# A minibinder against the strands of a Mycolicibacterium SRPBCC protein

A methionine stood out among the charged and polar residues of the binding site, offering a flexible, nonpolar side chain from one of the strands. It belonged to the target, an SRPBCC family protein from Mycolicibacterium, which an 88-residue minibinder met with its third and fourth helices. All structures and outcomes here came from computation, and none was measured experimentally.

Target sequence: MAHVEATALVDRNIDELWREIGPFHAVAEWHPMLARVEGSGDEIGALRAAETRDNQHQVERLIALNPEDHRYRYEIMSTDMPVDHYVGDFSARPEDGQHSTVIWSADFEVTAGDETEVASMVRRFLASGVENLARRYA

Starting binder sequence: MTLEELKELIREAGFPEKAEILVGQLKELEKLIKSGELTPEDKEFGRAVAFETIAVLAEIADNGTPEQKRAAKAYMKYIVKFSKNFAN

The predicted pose of the binder on its target:
Amino acid sequence: MAHVEATALVDRNIDELWREIGPFHAVAEWHPMLARVEGSGDEIGALRAAETRDNQHQVERLIALNPEDHRYRYEIMSTDMPVDHYVGDFSARPEDGQHSTVIWSADFEVTAGDETEVASMVRRFLASGVENLARRYA
Amino acid sequence: MTLEELKELIREAGFPEKAEILVGQLKELEKLIKSGELTPEDKEFGRAVAFETIAVLAEIADNGTPEQKRAAKAYMKYIVKFSKNFAN
């Protein structure tokens, strides 16, 4: 089982930030590698079908939602990546009234290829997203 | 795996109307793919049809027999691959 994590400090109040990035379906609005997302909503059980700008596809399902803790968790139902049992965890916490830390992590089994290389690819995708958030609110 | 086999899975799992509508739409989109007549509007429609089909497969994966669950997961990957024709 592999674990990866990316974090970024974002110059934004937690409540304002979470309204913008907390909706499950909204990930393509802020993730620079995503071209679009088709989604069924923002409640537990909702699906998002994500398409990257280089035509990779992923179907994800929301499995836990804690809006008071600014957190959601999801699982991959279909992916082009050589992973299985993938659970993503996306959250933010306040640092003070003007700053928040965004945390995006994943746990998964690597099913083919080099584990270190696959884990690095996953971390880069997460990092690309949270680092873009830091830039947008800078 | 084929669209007709997908239709039968969805029908047998308890969604006969959705099987006819969604797979019928996918078959019409397949014709447009082969003829090279797929417009941007057709691609947008195709993405929506593929997503709705994935949602039905997810429901089958949750609630079906063990064989239906396994097939639904396999056909979800098939539909994801099929939907690459609807990329911009």

Each variant was made from, and compared with, the best design up to that point, called the parent.

## Helix 3 opposite target Met77

Binder Ala58, on helix 3, rested against target Met77 and was changed to Phe. The predicted binding outcome, relative to the parent, was a large loss. The variant could not be placed reliably on the target, which suggested that a space suited to a methyl group could not hold an aromatic ring.

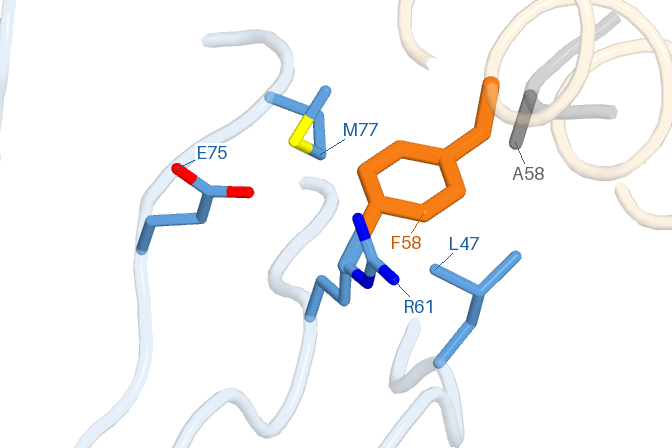
Binder Ala58 (gray) to Phe (orange), with target Leu47, Arg61, Glu75 and Met77 in blue. Throughout, dashed lines are the polar contacts of just the one model drawn; the discussion ignores those that don't recur across predictions.

The same alanine beside target Met77 was next changed to Leu. The computed verdict was detrimental. Leucine reached target Leu47 as well as Met77, but its bulk probably kept the helix from settling close to the strands.

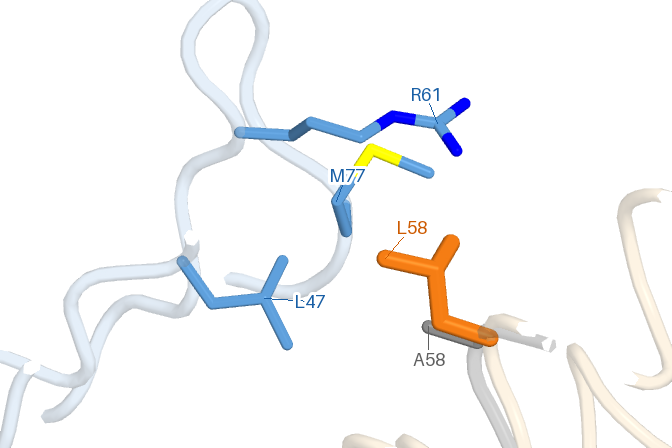
Binder Ala58 to Leu, with target Leu47, Arg61 and Met77.

Binder Phe51 to His was combined with Ala58 to Tyr, both on helix 3. The alanine had touched target Met77, while the phenylalanine had covered target Glu38, Gly39, Ser40, Leu47, Arg48 and Ala49. With these changes, predicted binding appeared diminished. The binder adopted a different pose, in which neither new side chain held a stable contact. A more polar ring at 51, crowding at 58, or both could have been responsible.

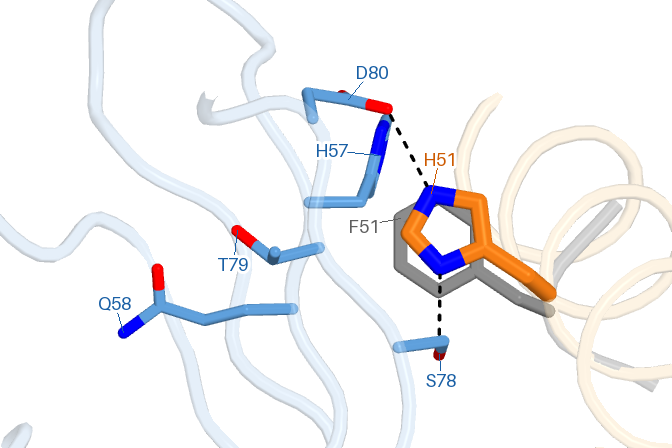
Binder Phe51 to His, with the parent laid onto the new pose, near target His57, Gln58, Ser78, Thr79 and Asp80.

## Helix 4 along target Ser78 and His57

Binder Met76, on helix 4, lay against target Met77 and Ser78 and was changed to Leu. In silico, the variant's affinity was on par with the parent's, and the change was not kept. Leucine only grazed the same residues, but its similar size and nonpolar character apparently sufficed.

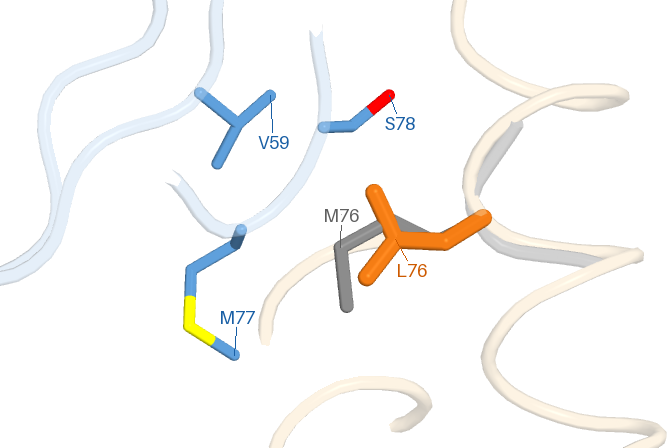
Binder Met76 to Leu, with target Val59, Met77 and Ser78.

Farther along helix 4, binder Lys84 touched target His57 and formed a salt bridge with target Asp80. Changing it to Asn was modelled as a probable wash, so the parent stood. The pose shifted, and the asparagine hydrogen-bonded to target Arg36 and Glu51. Binder Ala58, Lys73 and Lys77 gained contacts with target Leu47, Ser78 and His57, respectively, while binder Phe51 left target Arg48. The new interactions may have offset those given up.

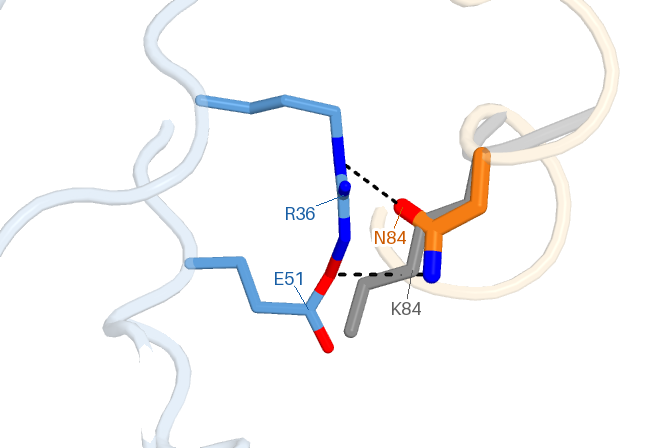
Binder Lys84 to Asn, with the parent laid onto the new pose, near target Arg36 and Glu51.

Binder Met76, the neighbor of target Met77 and Ser78, was then shortened to Ala. The predicted effect was to reduce binding sharply. No dependable pose emerged, probably because a methyl group left too much empty space between helix 4 and the strands.

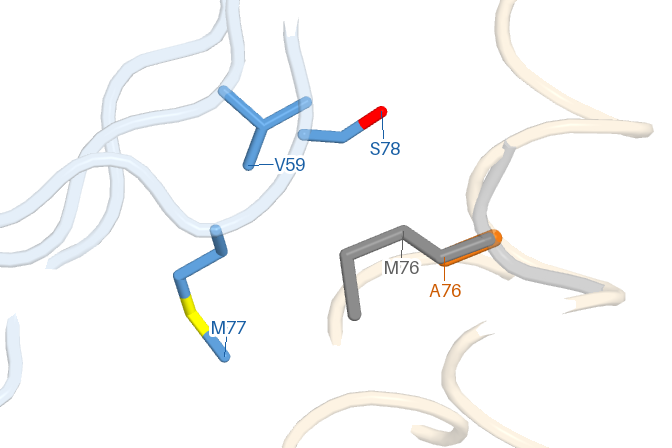
Binder Met76 to Ala, laid onto the parent's pose, with target Val59, Met77 and Ser78.

Binder Met76 to Phe put a ring at the same spot beside target Met77 and Ser78. The computed outcome for binding was a loss. The ring kept both contacts, although binder Phe51 slipped off target Arg48. The contacts did not clearly explain the result, but a rigid ring may have fitted less well than a flexible chain.

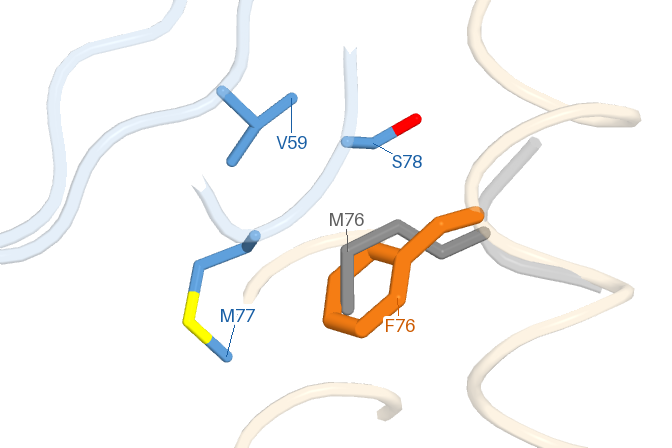
Binder Met76 to Phe, with target Val59, Met77 and Ser78.

## The charged and polar margins

Binder Arg47 to Lys was paired with Ala58 to Leu. The arginine, on helix 3, had lain against target Glu38 and the like-charged Arg36, and the alanine against target Met77. The computed verdict was strongly detrimental, and no reliable pose was found. Because Leu58 alone had cost less, the lysine probably added to the damage, at least in this combination.

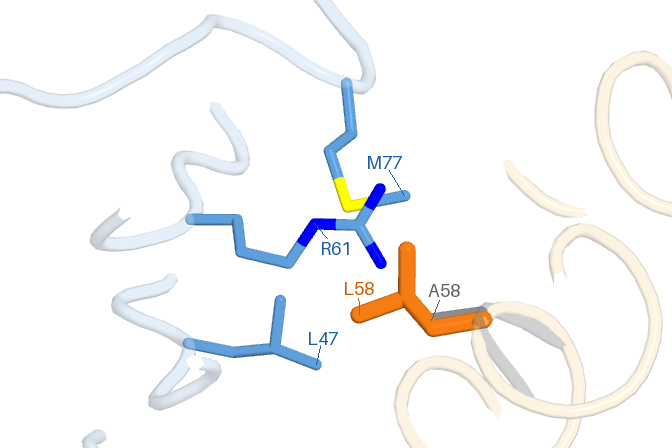
Binder Ala58 to Leu, laid onto the parent's pose, with target Leu47, Arg61 and Met77.

Binder Val80, which touched target His57 from helix 4, was changed to Gln. In its presence, modelled binding appeared diminished. Glutamine reached target Ala49, His57, Gln58 and Val59 and hydrogen-bonded to the target backbone at Ala50 and Gln58. Binder Lys73 and Lys81 also gained contacts, while Phe51 lost target Arg48. Stripping water from the amide may have cost more than the new bonds returned.

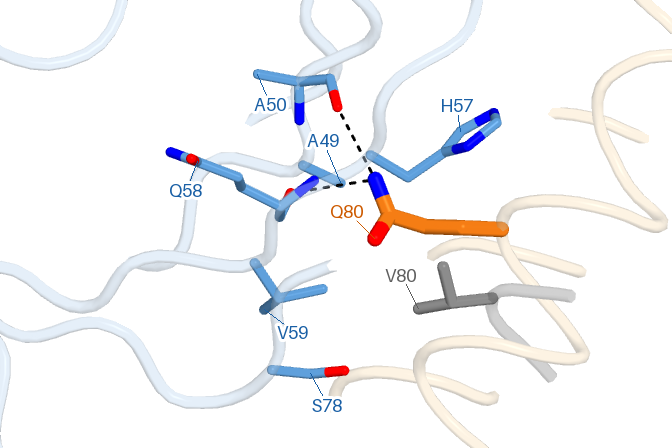
Binder Val80 to Gln, with target Ala49, Ala50, His57, Gln58, Val59 and Ser78.

Binder Asp62, on helix 3, formed a salt bridge with target Arg61 and was changed to Tyr. Computed affinity stayed about level with the parent's, and the aspartate was retained. Tyrosine merely brushed target Arg61, and binder Phe51 lost touch with target Arg48. The salt bridge therefore seemed to contribute little, as is common for ion pairs exposed to water.

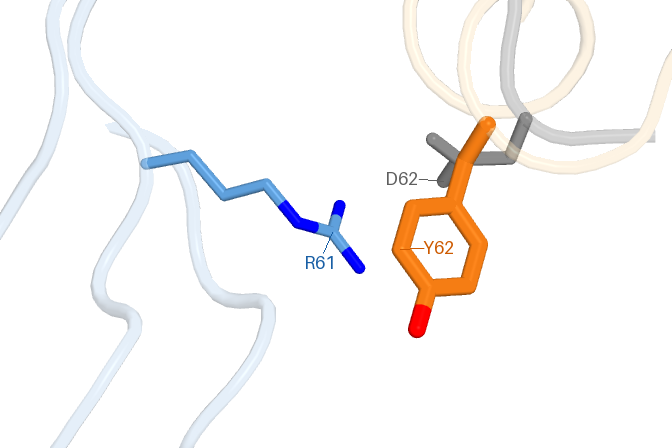
Binder Asp62 to Tyr, with target Arg61.

Binder Arg47, beside target Arg36 and Glu38, was changed to Trp. The prediction was a probable impairment. Tryptophan kept those neighbors and added target Ala49, Glu51 and His57, while binder Phe51 left target Arg48. The wider coverage apparently did not make up for removing a positive charge near target Glu38.

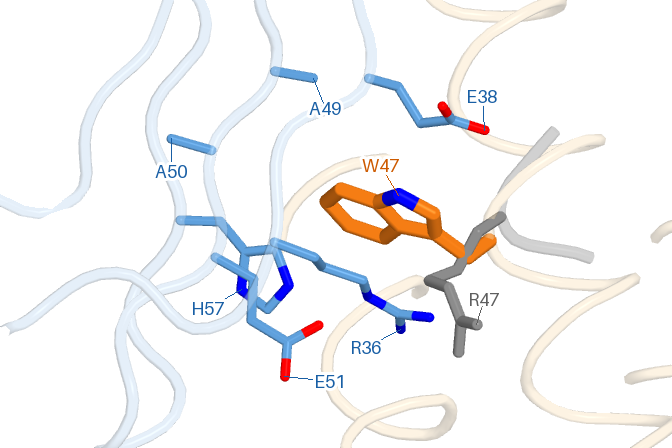
Binder Arg47 to Trp, with target Arg36, Glu38, Ala49, Ala50, Glu51 and His57.

Binder Ala61 to Val, on helix 3, came together with Lys84 to Arg. The alanine had no stable target contact, whereas the lysine had engaged target His57 and Asp80. The predicted effect was to improve binding greatly, and this variant became the parent. In a shifted pose, Val61 reached target Met77, and Arg84 formed a salt bridge with target Glu51 despite lying near target Arg36. Binder Ala58 and Lys77 met target Leu47 and His57, respectively, and binder Lys73 gained a backbone hydrogen bond with target Ser78. Both the nonpolar contact and the ion pair plausibly helped, but neither change was tested alone.

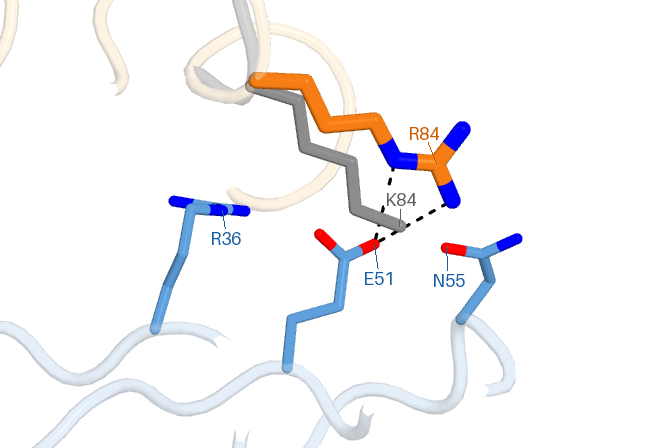
Binder Lys84 to Arg, with the earlier binder laid onto the new pose, near target Arg36, Glu51 and Asn55.

## The face shared by both helices

Binder Ala55 to Glu, on helix 3, was combined with Met76 to Ile. The alanine had grazed target Leu47, and the methionine now lay on target Val59, Met77 and Ser78. Against the new parent, the predicted binding outcome was a large loss. Glu55 touched target Leu47 and hydrogen-bonded to target Ser40, but Ile76 scarcely reached the strand. The pose shifted, and binder Ala58, Val61 and Lys73 lost their recent contacts. Either a charge beside the target's leucine or a β-branched residue at 76 could have displaced the helices.

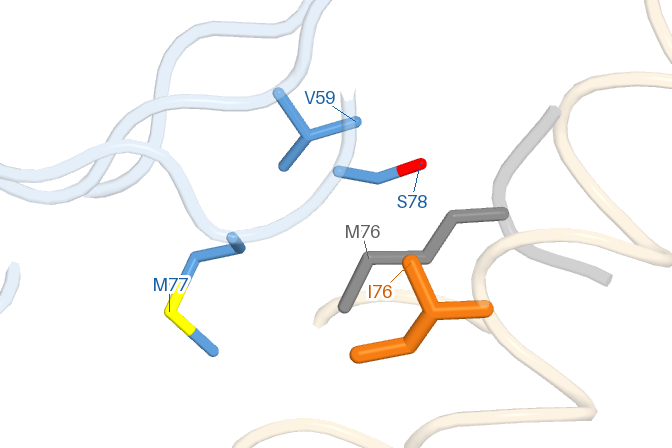
Binder Met76 to Ile, with target Val59, Met77 and Ser78.

Binder Phe51 and Val80 were both changed to Ala. The ring had covered target Glu38, Gly39, Ser40, Leu47 and Ala49, and the valine had touched target Glu51 and His57, with a backbone hydrogen bond to target Arg36. The computed verdict was detrimental. Ala51 made no lasting contact, and Ala80 kept only target His57. Binder Arg47 also lost a salt bridge with target Glu38, and binder Ile54 left target Val59. One or both of the trimmed side chains probably helped to seat their neighbors.

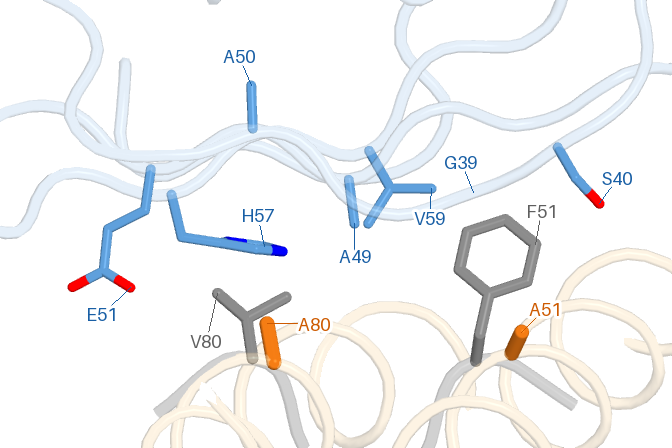
Binder Phe51 to Ala and Val80 to Ala, with target Gly39, Ser40, Ala49, Ala50, Glu51, His57 and Val59.

Binder Ile54 to Tyr and Ala58 to Trp replaced helix 3 residues that had touched target Val59 and Leu47, respectively. With both rings present, predicted binding appeared greatly diminished. No trustworthy pose was obtained. Crowding would agree with the other enlargements at 58, although the tyrosine's share remained unknown.

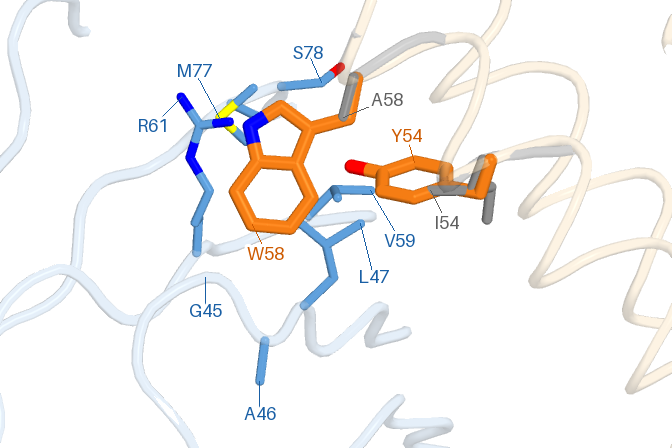
Binder Ile54 to Tyr and Ala58 to Trp, laid onto the parent's pose, with target residues including Leu47, Val59, Arg61 and Met77.

## Helix 4 and the strand around target Thr79

Binder Lys77, on helix 4, touched target His57 and formed a salt bridge with target Asp80. It was changed to Ile. In silico, affinity improved, and the variant became the parent. Isoleucine nestled against target His57, Ser78 and Thr79. Binder Lys81 and Arg84 gained contacts with target His57, binder Ala58 moved from target Leu47 to Met77, and some packing on target Glu51 was lost. A snug nonpolar fit was apparently worth more here than the lysine's ion pair.

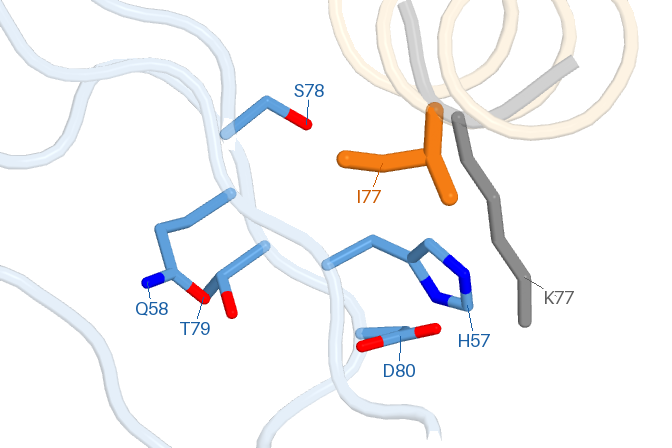
Binder Lys77 to Ile, with target His57, Gln58, Ser78, Thr79 and Asp80.

Binder Arg47 to Asp was paired with Ile77 to Val. The arginine had formed a salt bridge with target Glu38, and the isoleucine had spanned target His57, Ser78 and Thr79. The prediction was a probable impairment, and a large one. Asp47 placed a negative charge near target Glu38, and Val77 reached only target His57. Binder Ala58 and Arg84 also came off target Met77 and Arg36, respectively. Repulsion and thinner packing could each have contributed.

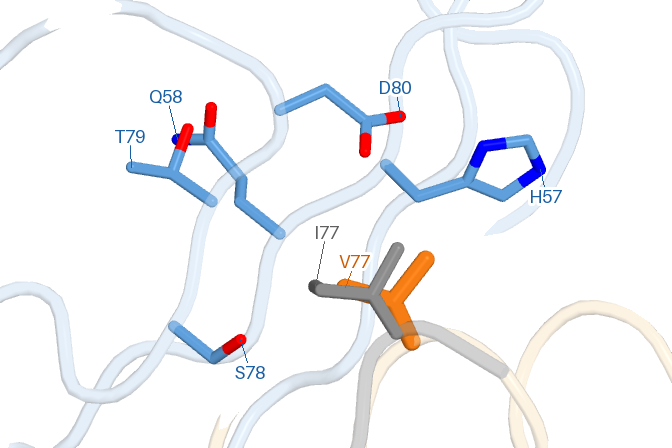
Binder Ile77 to Val, with target His57, Gln58, Ser78, Thr79 and Asp80.

Binder Met76, seated on target Val59, Met77 and Ser78, was changed to Tyr. The predicted effect was to reduce binding severely. In a different pose, tyrosine touched target Val59 and hydrogen-bonded to target Ser78 but no longer met target Met77. As with phenylalanine, a ring seemed ill suited to this space, and the hydroxyl may have worsened the fit.

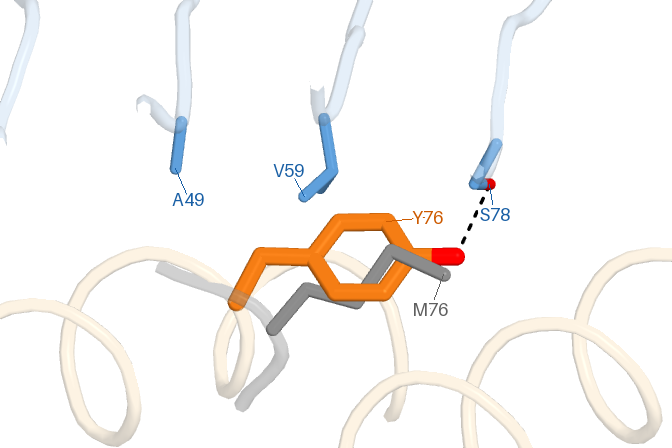
Binder Met76 to Tyr, with the parent laid onto the new pose, near target Ala49, Val59 and Ser78.

## The whole interface

The best design carried Ala61 to Val, Lys77 to Ile and Lys84 to Arg. Its predicted binding ranked far above that of the starting design, and its interface was modelled with confidence.

Final binder sequence: MTLEELKELIREAGFPEKAEILVGQLKELEKLIKSGELTPEDKEFGRAVAFETIAVLAEIVDNGTPEQKRAAKAYMIYIVKFSRNFAN

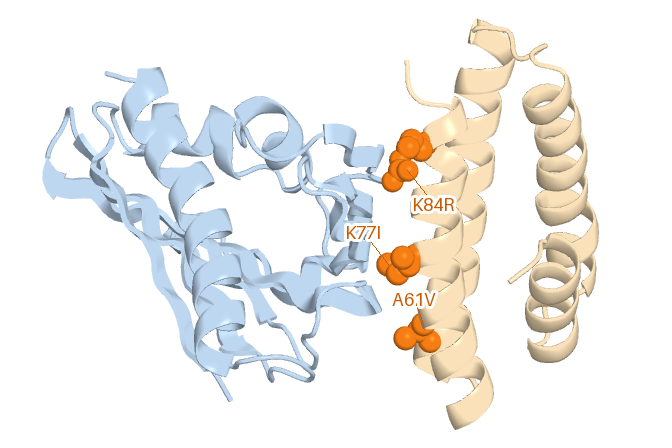
The final complex, with the target pale blue, the binder pale orange and the side chains that differ from the start as orange spheres.

On binder helix 3, the predictions favored an aromatic Phe51 over target Gly39 and Leu47, Ile54 on target Val59, and a small Ala58 with Val61 beside target Met77. On helix 4, they favored Met or Leu at 76, with Ile77 and Val80 against target His57. Around this nonpolar center, they favored positive charges at binder 47 and 84, facing target Glu38 and Glu51, while the charge at binder 62 seemed dispensable. The support for Phe51, Ile54, Val61 and Arg84 came only from paired changes and was less certain.

The predictions disfavored larger side chains at binder 58, alanine or an aromatic ring at 76, glutamine at 80, and every variant that replaced Arg47. Added contacts and hydrogen bonds often accompanied weaker predicted binding, so the better guide was whether a side chain's size and polarity matched the patch of target beneath it.